The target is the ascorbate-specific EIIA component of a phosphotransferase system (PTS) from Fusobacteriales.

Target sequence: MLKEFLNGNINLIKGTSDWEESVKTAANPLLEKGFISENYVNAMINDIKRLGFYIVLREGVAMPHSRPENGVSKTAMSLLKLKEPVKYGENEVKLIFILAAEDSEKHIEALTGFSELLQNDEEVEALMKAETTEEVIGIINKY

Starting design, a 63-residue minibinder: MTLDEMIEKVDELIDESDDEAEIKLLKRFKKALKEAKKYGDDPSKEKLFQFIFNFIYDDLKNQ

Computed backbone of the complex, before any changes:
Amino acid sequence: MLKEFLNGNINLIKGTSDWEESVKTAANPLLEKGFISENYVNAMINDIKRLGFYIVLREGVAMPHSRPENGVSKTAMSLLKLKEPVKYGENEVKLIFILAAEDSEKHIEALTGFSELLQNDEEVEALMKAETTEEVIGIINKY
Amino acid sequence: MTLDEMIEKVDELIDESDDEAEIKLLKRFKKALKEAKKYGDDPSKEKLFQFIFNFIYDDLKNQ
């Protein structure tokens, strides 16, 4: 279940200055809780700089991630929702999901939940329109 | 790759696995692929599932 990975790490803010700030801001709750290291945050950003914006899964949605050996201590996820989109190259992004998974089983579980949510256009639109954390949680808890 | 081709590859991963929990999760992902396919070919759904499939595949093969 996606809700088990997120565990309340859902934040709504107006926006960020650029994509790099958005990744750092989205990752910060996991970093503060010790679930990921600073090296993990840097690895995600460096991979994006090297490879481009391959982590934009669909219009408006990005899922930065890296390998567990780069600094995952506990499987966790964070969602940052922006009122004002940020540019990831030519893409405008409002939903940034940070994924940190300890092992392949946890990766598959999280990614399967993502596919179930993100393939549903109506749910993604509802997430885009949500104005409170409670509304976002209500959508996520179905997955 | 098409959704059908992804389903075929997921079946191969299921056949190769002897981890019951992994098999259960792969079958859940296969069900999501079949659900997406149910409404016809949609390039945006293929792109989404291609990304997720590649991540799962690379993760399993790099263990």
């Amino acid at each position: 279940m996606l809700k088990e990975f997120l565990n309340g790490n859902i934040n709504l803010i107006k926006g960020t200055s650029d994509w790099e700030e958005s990744v750092k801001t989205a990752a910060n709750p996991l970093l503060e809780k010790g679930f990921i290291s600073e090296n993990y945050v840097n690895a995600m950003i460096n991979d994006i700089k090297r490879l481009g914006f391959y982590i934009v899964l669909r219009e408006g949605v990005a899922m930065p991630h890296s390998r567990p050996e780069n600094g995952v201590s506990k499987t966790a996820m964070s969602l940052l929702k922006l009122k004002e989109p940020v540019k990831y190259g030519e893409n405008e992004v409002k939903l940034i999901f940070i994924l940190a998974a300890e092992d392949s089983e946890k990766h598959i579980e999280a990614l399967t939940g993502f596919s179930e949510l993100l393939q549903n256009d109506e749910e993604v639109e509802a997430l885009m329109k949500a104005e409170t954390t409670e509304e976002v949680i209500g959508i996520i808890n179905k997955y | 790759m098409t959704l059908d081709e992804m389903i075929e590859k997921v079946d191969e991963l299921i056949d190769e696995s002897d981890d019951e929990a992994e098999i259960k999760l792969l079958k859940r992902f296969k069900k999501a692929l079949k659900e997406a396919k149910k409404y016809g070919d949609d390039p945006s759904k293929e792109k989404l599932f291609q990304f997720i499939f590649n991540f799962i595949y690379d993760d399993l093969k790099n263990q």

The site centres on a helical stretch of the target from Ser104 to Asp121, where hydrophobic Ile108, Leu111 and Leu118 lie among polar and acidic residues. Beside it are the target's Met63, on a strand, and loops carrying Tyr54, Leu57 and His65. The binder faces this surface with its second and third helices. All structures and effects here are computed, with outcomes based on scoring a predicted interface, and none is confirmed by experiment.

Step 1 is Leu25Ile in the binder's second helix, where leucine touches target Glu105, Ile108 and Glu109. The predicted effect is negative. Ile25 keeps only Ile108, while binder Ile56 and Asp59 lose their packing against target Leu111 and His107. Branching close to the backbone may limit the side chain's reach along the target helix.

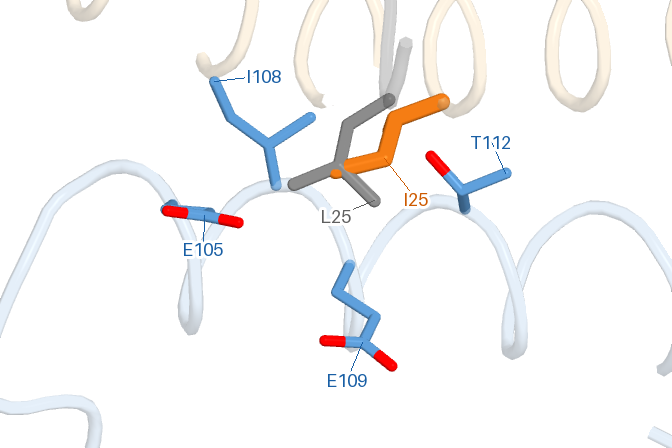
Leu25Ile, with the old side chain in gray, the new one in orange, and target Glu105, Ile108, Glu109 and Thr112 in blue. In every panel, a dashed line is a polar contact in that particular model; the discussion ignores those that don't recur across predictions.

Step 2 changes the same leucine with Leu25Pro. By the score, it is about level with the starting design, which remains the running best. Pro25 touches target Ile108 and Glu109, and binder Ala21 picks up target Glu105. Proline often disrupts helices, but may be tolerated here because these contacts survive.

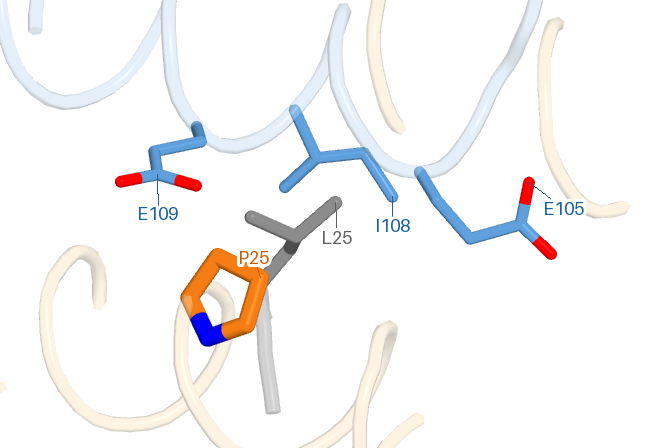
Leu25Pro beside target Glu105, Ile108 and Glu109.

Step 3, Phe29His, replaces a second-helix ring that rests on target Thr112. The variant underperforms in silico. His29 forms a hydrogen bond to Thr112, which apparently does not repay the loss of a larger, nonpolar surface.

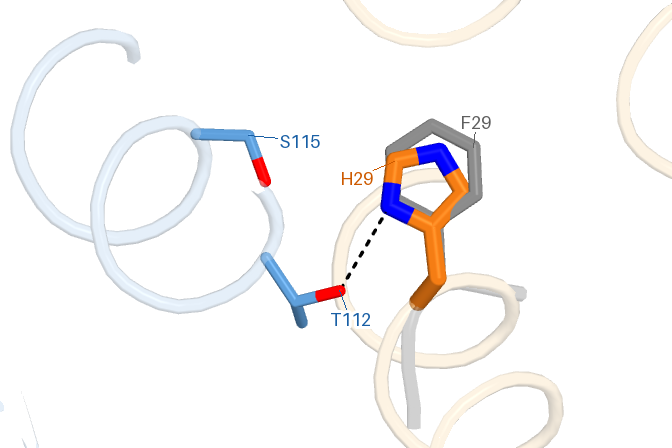
Phe29His with target Thr112 and Ser115.

Step 4 pairs Phe29Gln with Gln63Ser at the binder's C-terminus, replacing side chains that touch target Thr112 and Ser104, respectively. The pair is expected to hurt. Gln29 hydrogen-bonds to target Ser115 and Ser63 to target Ser104. Polar groups must give up water to make such bonds, so trading packing for them may be unprofitable, though the two changes cannot be separated.

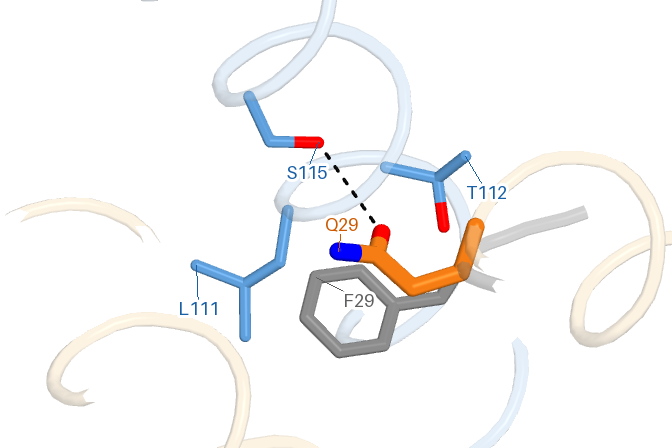
Phe29Gln near target Leu111, Thr112 and Ser115.

Step 5 makes Leu48Val in the third helix, where leucine lies against target Leu57, Leu118 and Gln119. The result is inferior by the score. Val48 keeps Leu118 and meets target Arg58, but loses Leu57 and Gln119. Valine is probably too short to span the space between the target's loop and helix in the same way.

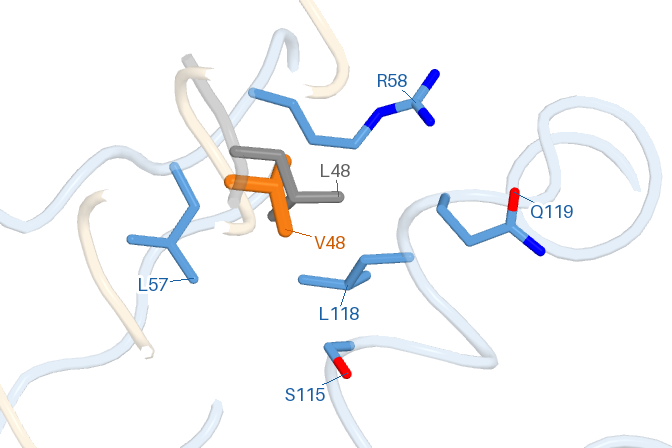
Leu48Val among target Leu57, Arg58, Leu118 and Gln119.

Step 6 is Ile52Trp, at a third-helix position that contacts target Leu111 and Ser115. The predicted effect is strongly negative. The binder can no longer be placed reliably on the target, so there are no new contacts to read. A bulky indole may not fit in the middle of the interface.

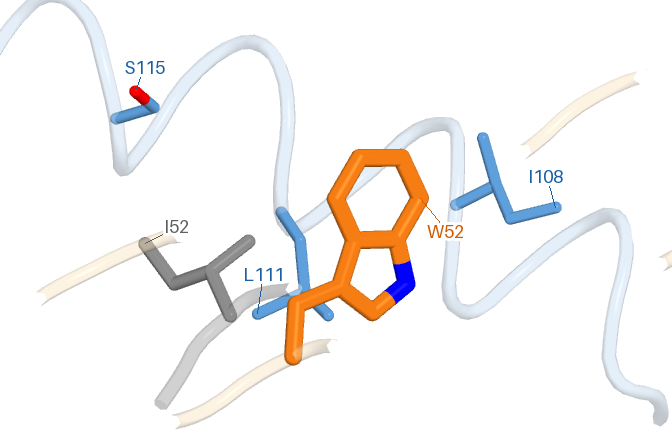
Ile52Trp with target Ile108, Leu111 and Ser115.

Step 7 combines Arg28Lys and Leu60Asn. In the second helix, Arg28 touches target Thr112 and forms a salt bridge with target Glu116; in the third, Leu60 covers target Ile108. The combination underperforms badly in silico and yields no trustworthy binding mode. Shortening a charged side chain while removing a hydrophobic one may loosen both helices at once.

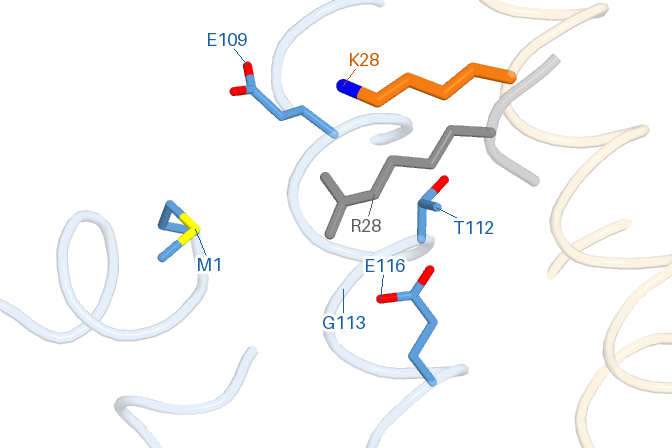
Arg28Lys near target Glu109, Thr112 and Glu116.

Step 8 brings Phe29Arg together with Phe51Trp. Binder Phe29 sits on target Thr112, and Phe51, in the third helix, contacts target Tyr54, Ile55, Leu57, Met63 and His65. This design is far inferior by the score, and its position on the target is uncertain. The charge at 29, the bulk at 51, or both could be responsible.

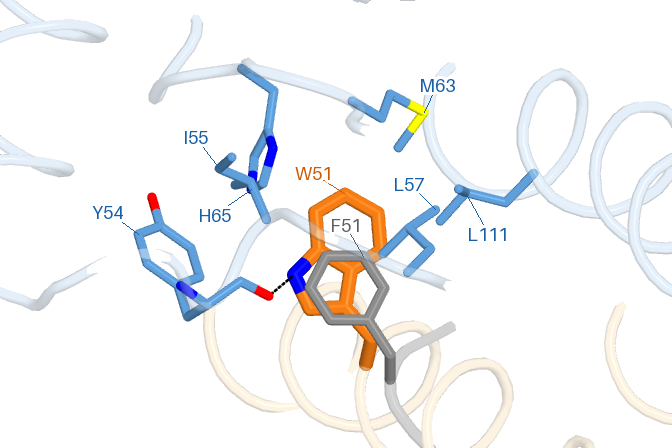
Phe51Trp among target Tyr54, Ile55, Leu57, Met63 and His65.

Step 9 takes Leu60Asn alone, replacing the leucine over target Ile108. The change is expected to hurt. Asn60 finds no lasting partner, binder Phe55 loses target Met63 and Leu99, and binder Ile56 loses target Leu111. Leucine therefore seems to help seat the third helix. The loss is smaller than in step 7, suggesting that Arg28Lys contributes there.

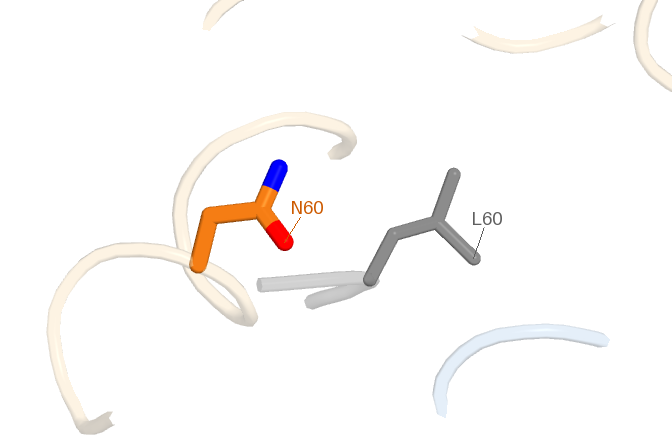
Leu60Asn, with the old binder laid onto the new pose.

Step 10 joins Phe29Arg to Leu60Phe, at positions that touch target Thr112 and Ile108, respectively. A large negative effect is predicted, with no dependable arrangement of the complex. Arginine at 29 is a suspect because step 8 shares it, but neither step isolates it from a bulkier ring elsewhere.

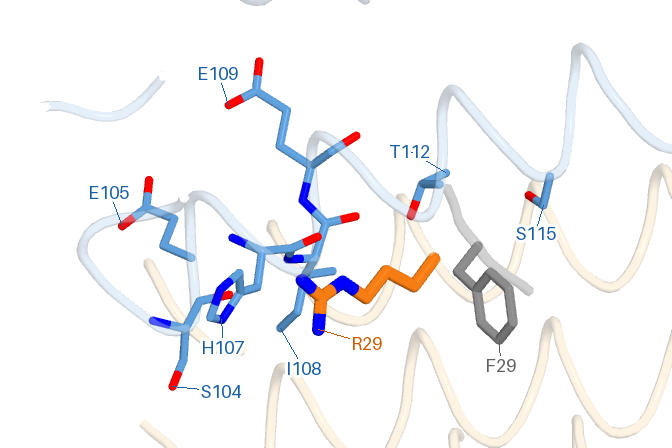
Phe29Arg, with the variant laid onto the earlier design's pose, shown with target Ile108, Thr112 and Ser115.

Step 11 is Phe55Leu in the third helix, where the ring reaches target Met63, His65, Leu99, His107 and Leu111. The variant outperforms the starting design in silico and becomes the running best. Leu55 retains only His65 and Leu111, and binder Asp42 now lies near the like-charged target Asp121. These contacts do not explain the gain, though a smaller side chain might let the helix settle with less strain.

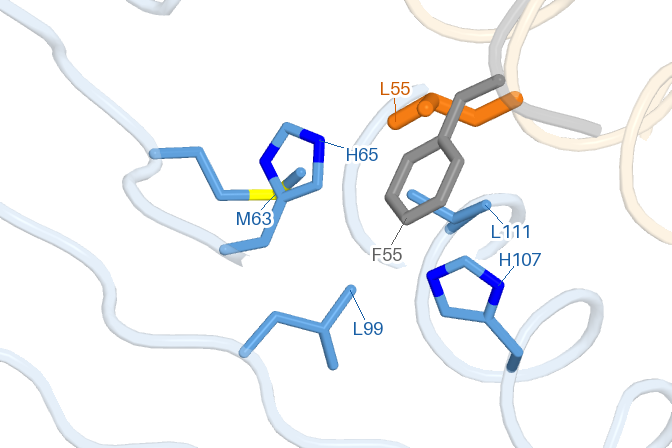
Phe55Leu with target Met63, His65, Leu99, His107 and Leu111.

Step 12 applies Arg28Lys to the design carrying Leu55, in which the arginine still touches target Thr112 and pairs with target Glu116. Lysine is inferior by the score. It keeps Thr112 but loses the salt bridge, and binder Phe29 comes away from target Ser115, its partner in the running best. Since the charge is unchanged, arginine's reach and broad guanidinium group are probably what matter.

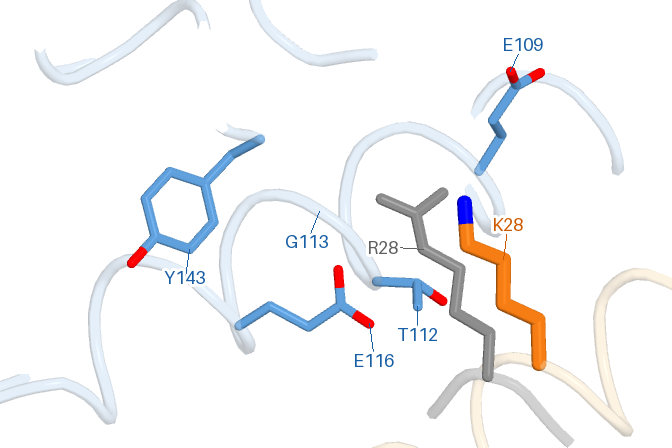
Arg28Lys with target Glu109, Thr112, Gly113 and Glu116.

Step 13 combines Ile52Trp with Asp59Ile in the third helix. Ile52 contacts target Leu111 and Ser115, while Asp59 touches target Ser104 and hydrogen-bonds to target His107. The pair is expected to hurt severely, and the placement of the binder is unresolved. Tryptophan alone does similar damage in step 6, so little can be inferred about position 59.

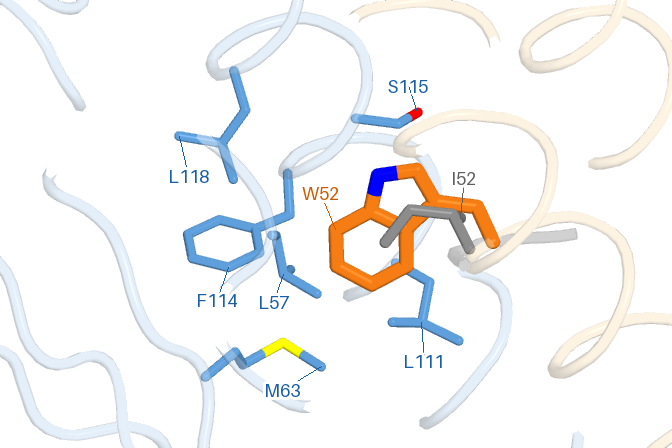
Ile52Trp among target Leu57, Leu111, Phe114, Ser115 and Leu118.

Step 14, Phe29Val, replaces the ring that now lies against target Ser115. It underperforms by a wide margin in silico, leaving no reliable pose to inspect. Hydrophobicity alone seems insufficient here, perhaps because valine is short and a poor helix former.

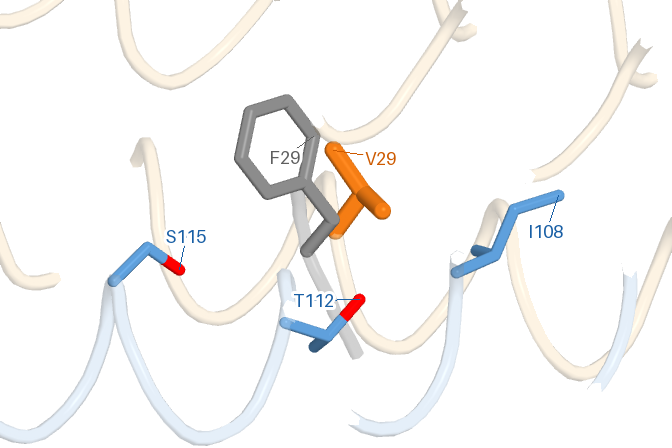
Phe29Val, with the variant laid onto the earlier design's pose, near target Ile108, Thr112 and Ser115.

Step 15 makes Glu22Ile early in the second helix, where glutamate has no consistent contact with the target. The predicted effect is positive, and Ile22 joins Leu55 in the running best. The isoleucine lies against target Glu105. It probably adds packing along that residue's carbon chain while removing a negative charge from beside an acidic surface.

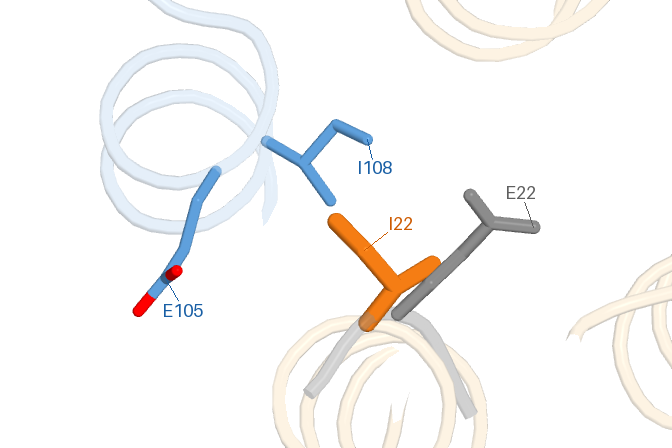
Glu22Ile beside target Glu105 and Ile108.

Step 16 pairs Leu25Tyr with Asp59Ala. In the running best, Leu25 touches target Glu105, Ile108 and Glu109, and Asp59 touches target Ser104. The predicted effect is roughly neutral, and neither change is kept. Tyr25 packs against and hydrogen-bonds to target Glu109, with a backbone-mediated hydrogen bond to target Thr112. Ala59 contacts target Ser104 and His107 and makes a backbone hydrogen bond with the serine. Both changes could be neutral, or a gain at one could cancel a loss at the other.

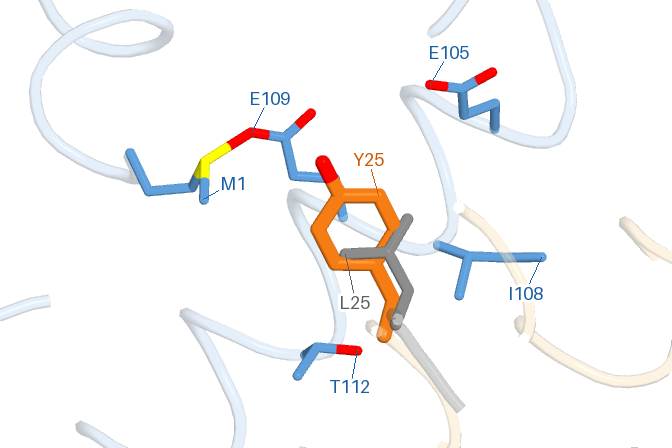
Leu25Tyr with target Glu105, Ile108, Glu109 and Thr112.

Step 17 is Ala21Lys, at a second-helix position touching target Glu105. It is expected neither to help nor to hurt, so the alanine stays. Lys21 touches the same glutamate without forming a salt bridge, possibly because its charged tip remains in solvent.

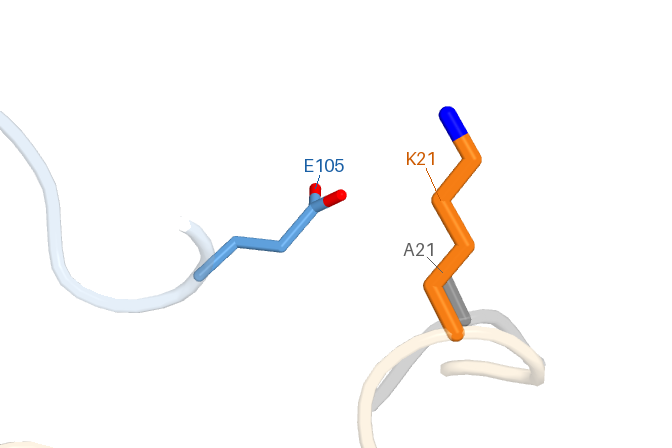
Ala21Lys next to target Glu105.

Step 18 combines Ala36Tyr and Ile56Trp. Ala36, in the second helix, only grazes target Gln119, whereas Ile56, in the third, sits against target Ile108 and Leu111. By the score the variant is greatly inferior, and no credible complex emerges. Crowding by tryptophan on this hydrophobic patch is plausible, but the tyrosine may also contribute.

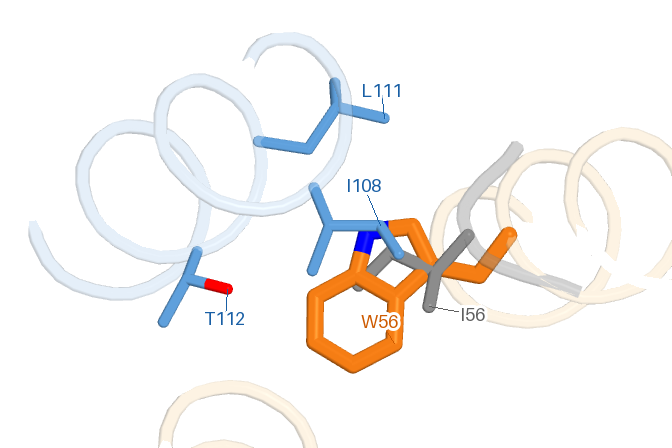
Ile56Trp with target Ile108, Leu111 and Thr112.

Step 19 couples Leu25Tyr with Phe51Lys. Leu25 lies along target Glu105, Ile108 and Glu109, and Phe51 against target Tyr54, Ile55, Leu57, Met63 and His65. The pair outperforms the running best in silico, and both changes are kept. Tyr25 packs against Ile108 and Glu109 and repeats its hydrogen bonds from step 16. Lys51 touches Leu57 and hydrogen-bonds to the backbone of target Val56, plausibly because a loop leaves carbonyl groups available to an amine. Binder Ile22 also gains target Ile108, and binder Ala32 gains a backbone hydrogen bond with target Gln119. Neither change is tested alone, so the credit belongs to the pair.

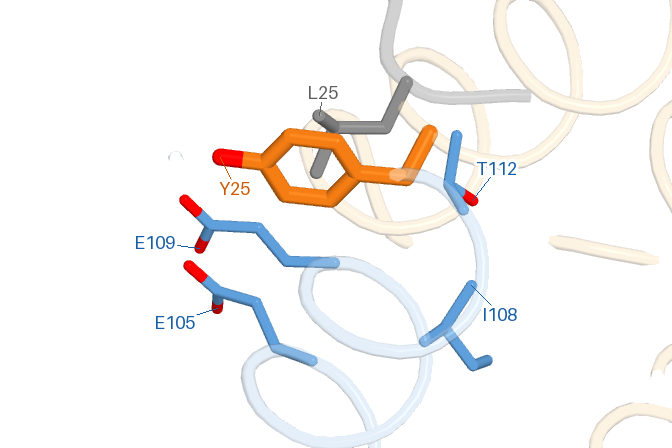
Leu25Tyr alongside target Glu105, Ile108, Glu109 and Thr112.

The best design overall carries Glu22Ile, Leu25Tyr, Phe51Lys and Phe55Leu. It is far superior to the starting design by the score, and its interface is predicted with confidence.

Final sequence: MTLDEMIEKVDELIDESDDEAIIKYLKRFKKALKEAKKYGDDPSKEKLFQKIFNLIYDDLKNQ

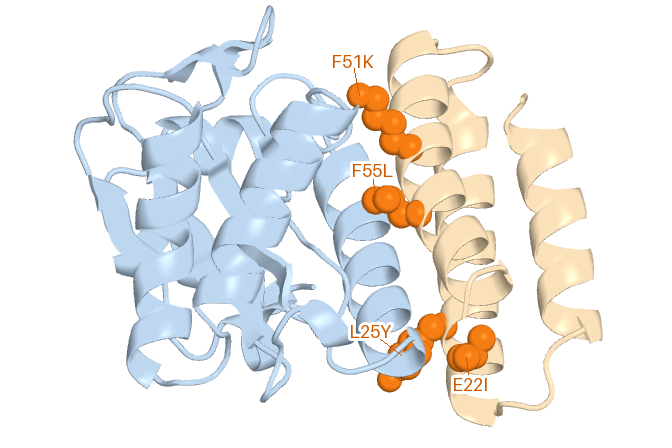
The whole final complex, with the target in pale blue, the binder in pale orange, and side chains that differ from the start as orange spheres.

Against this target, the predictions favor a stripe of medium-sized aliphatic side chains on the binder's third helix. Leu48, Ile52, Leu55, Ile56 and Leu60 together cover target Leu57, Ile108, Leu111, Phe114 and Leu118, with leucine preferred to phenylalanine at 55. On the second helix they favor Phe29 against target Ser115, Arg28 for its salt bridge to target Glu116, and isoleucine over glutamate at 22, beside target Glu105. Binder Tyr25 and Lys51, which each combine packing with hydrogen bonding, are favored as a pair. The modelled interface also links binder Lys45 to target Asp121, and binder Asp59 and Gln63 to target Ser104, though no step isolates their worth.

The predictions argue against tryptophan at binder position 52, valine at 48, asparagine at 60, lysine at 28, isoleucine at 25, and small or polar replacements at 29. Larger aromatic rings at 51, 56 and 60 also warrant caution, although that evidence comes only from combined changes. A side chain's size and reach appear to be better guides here than extra contacts or a new hydrogen bond alone.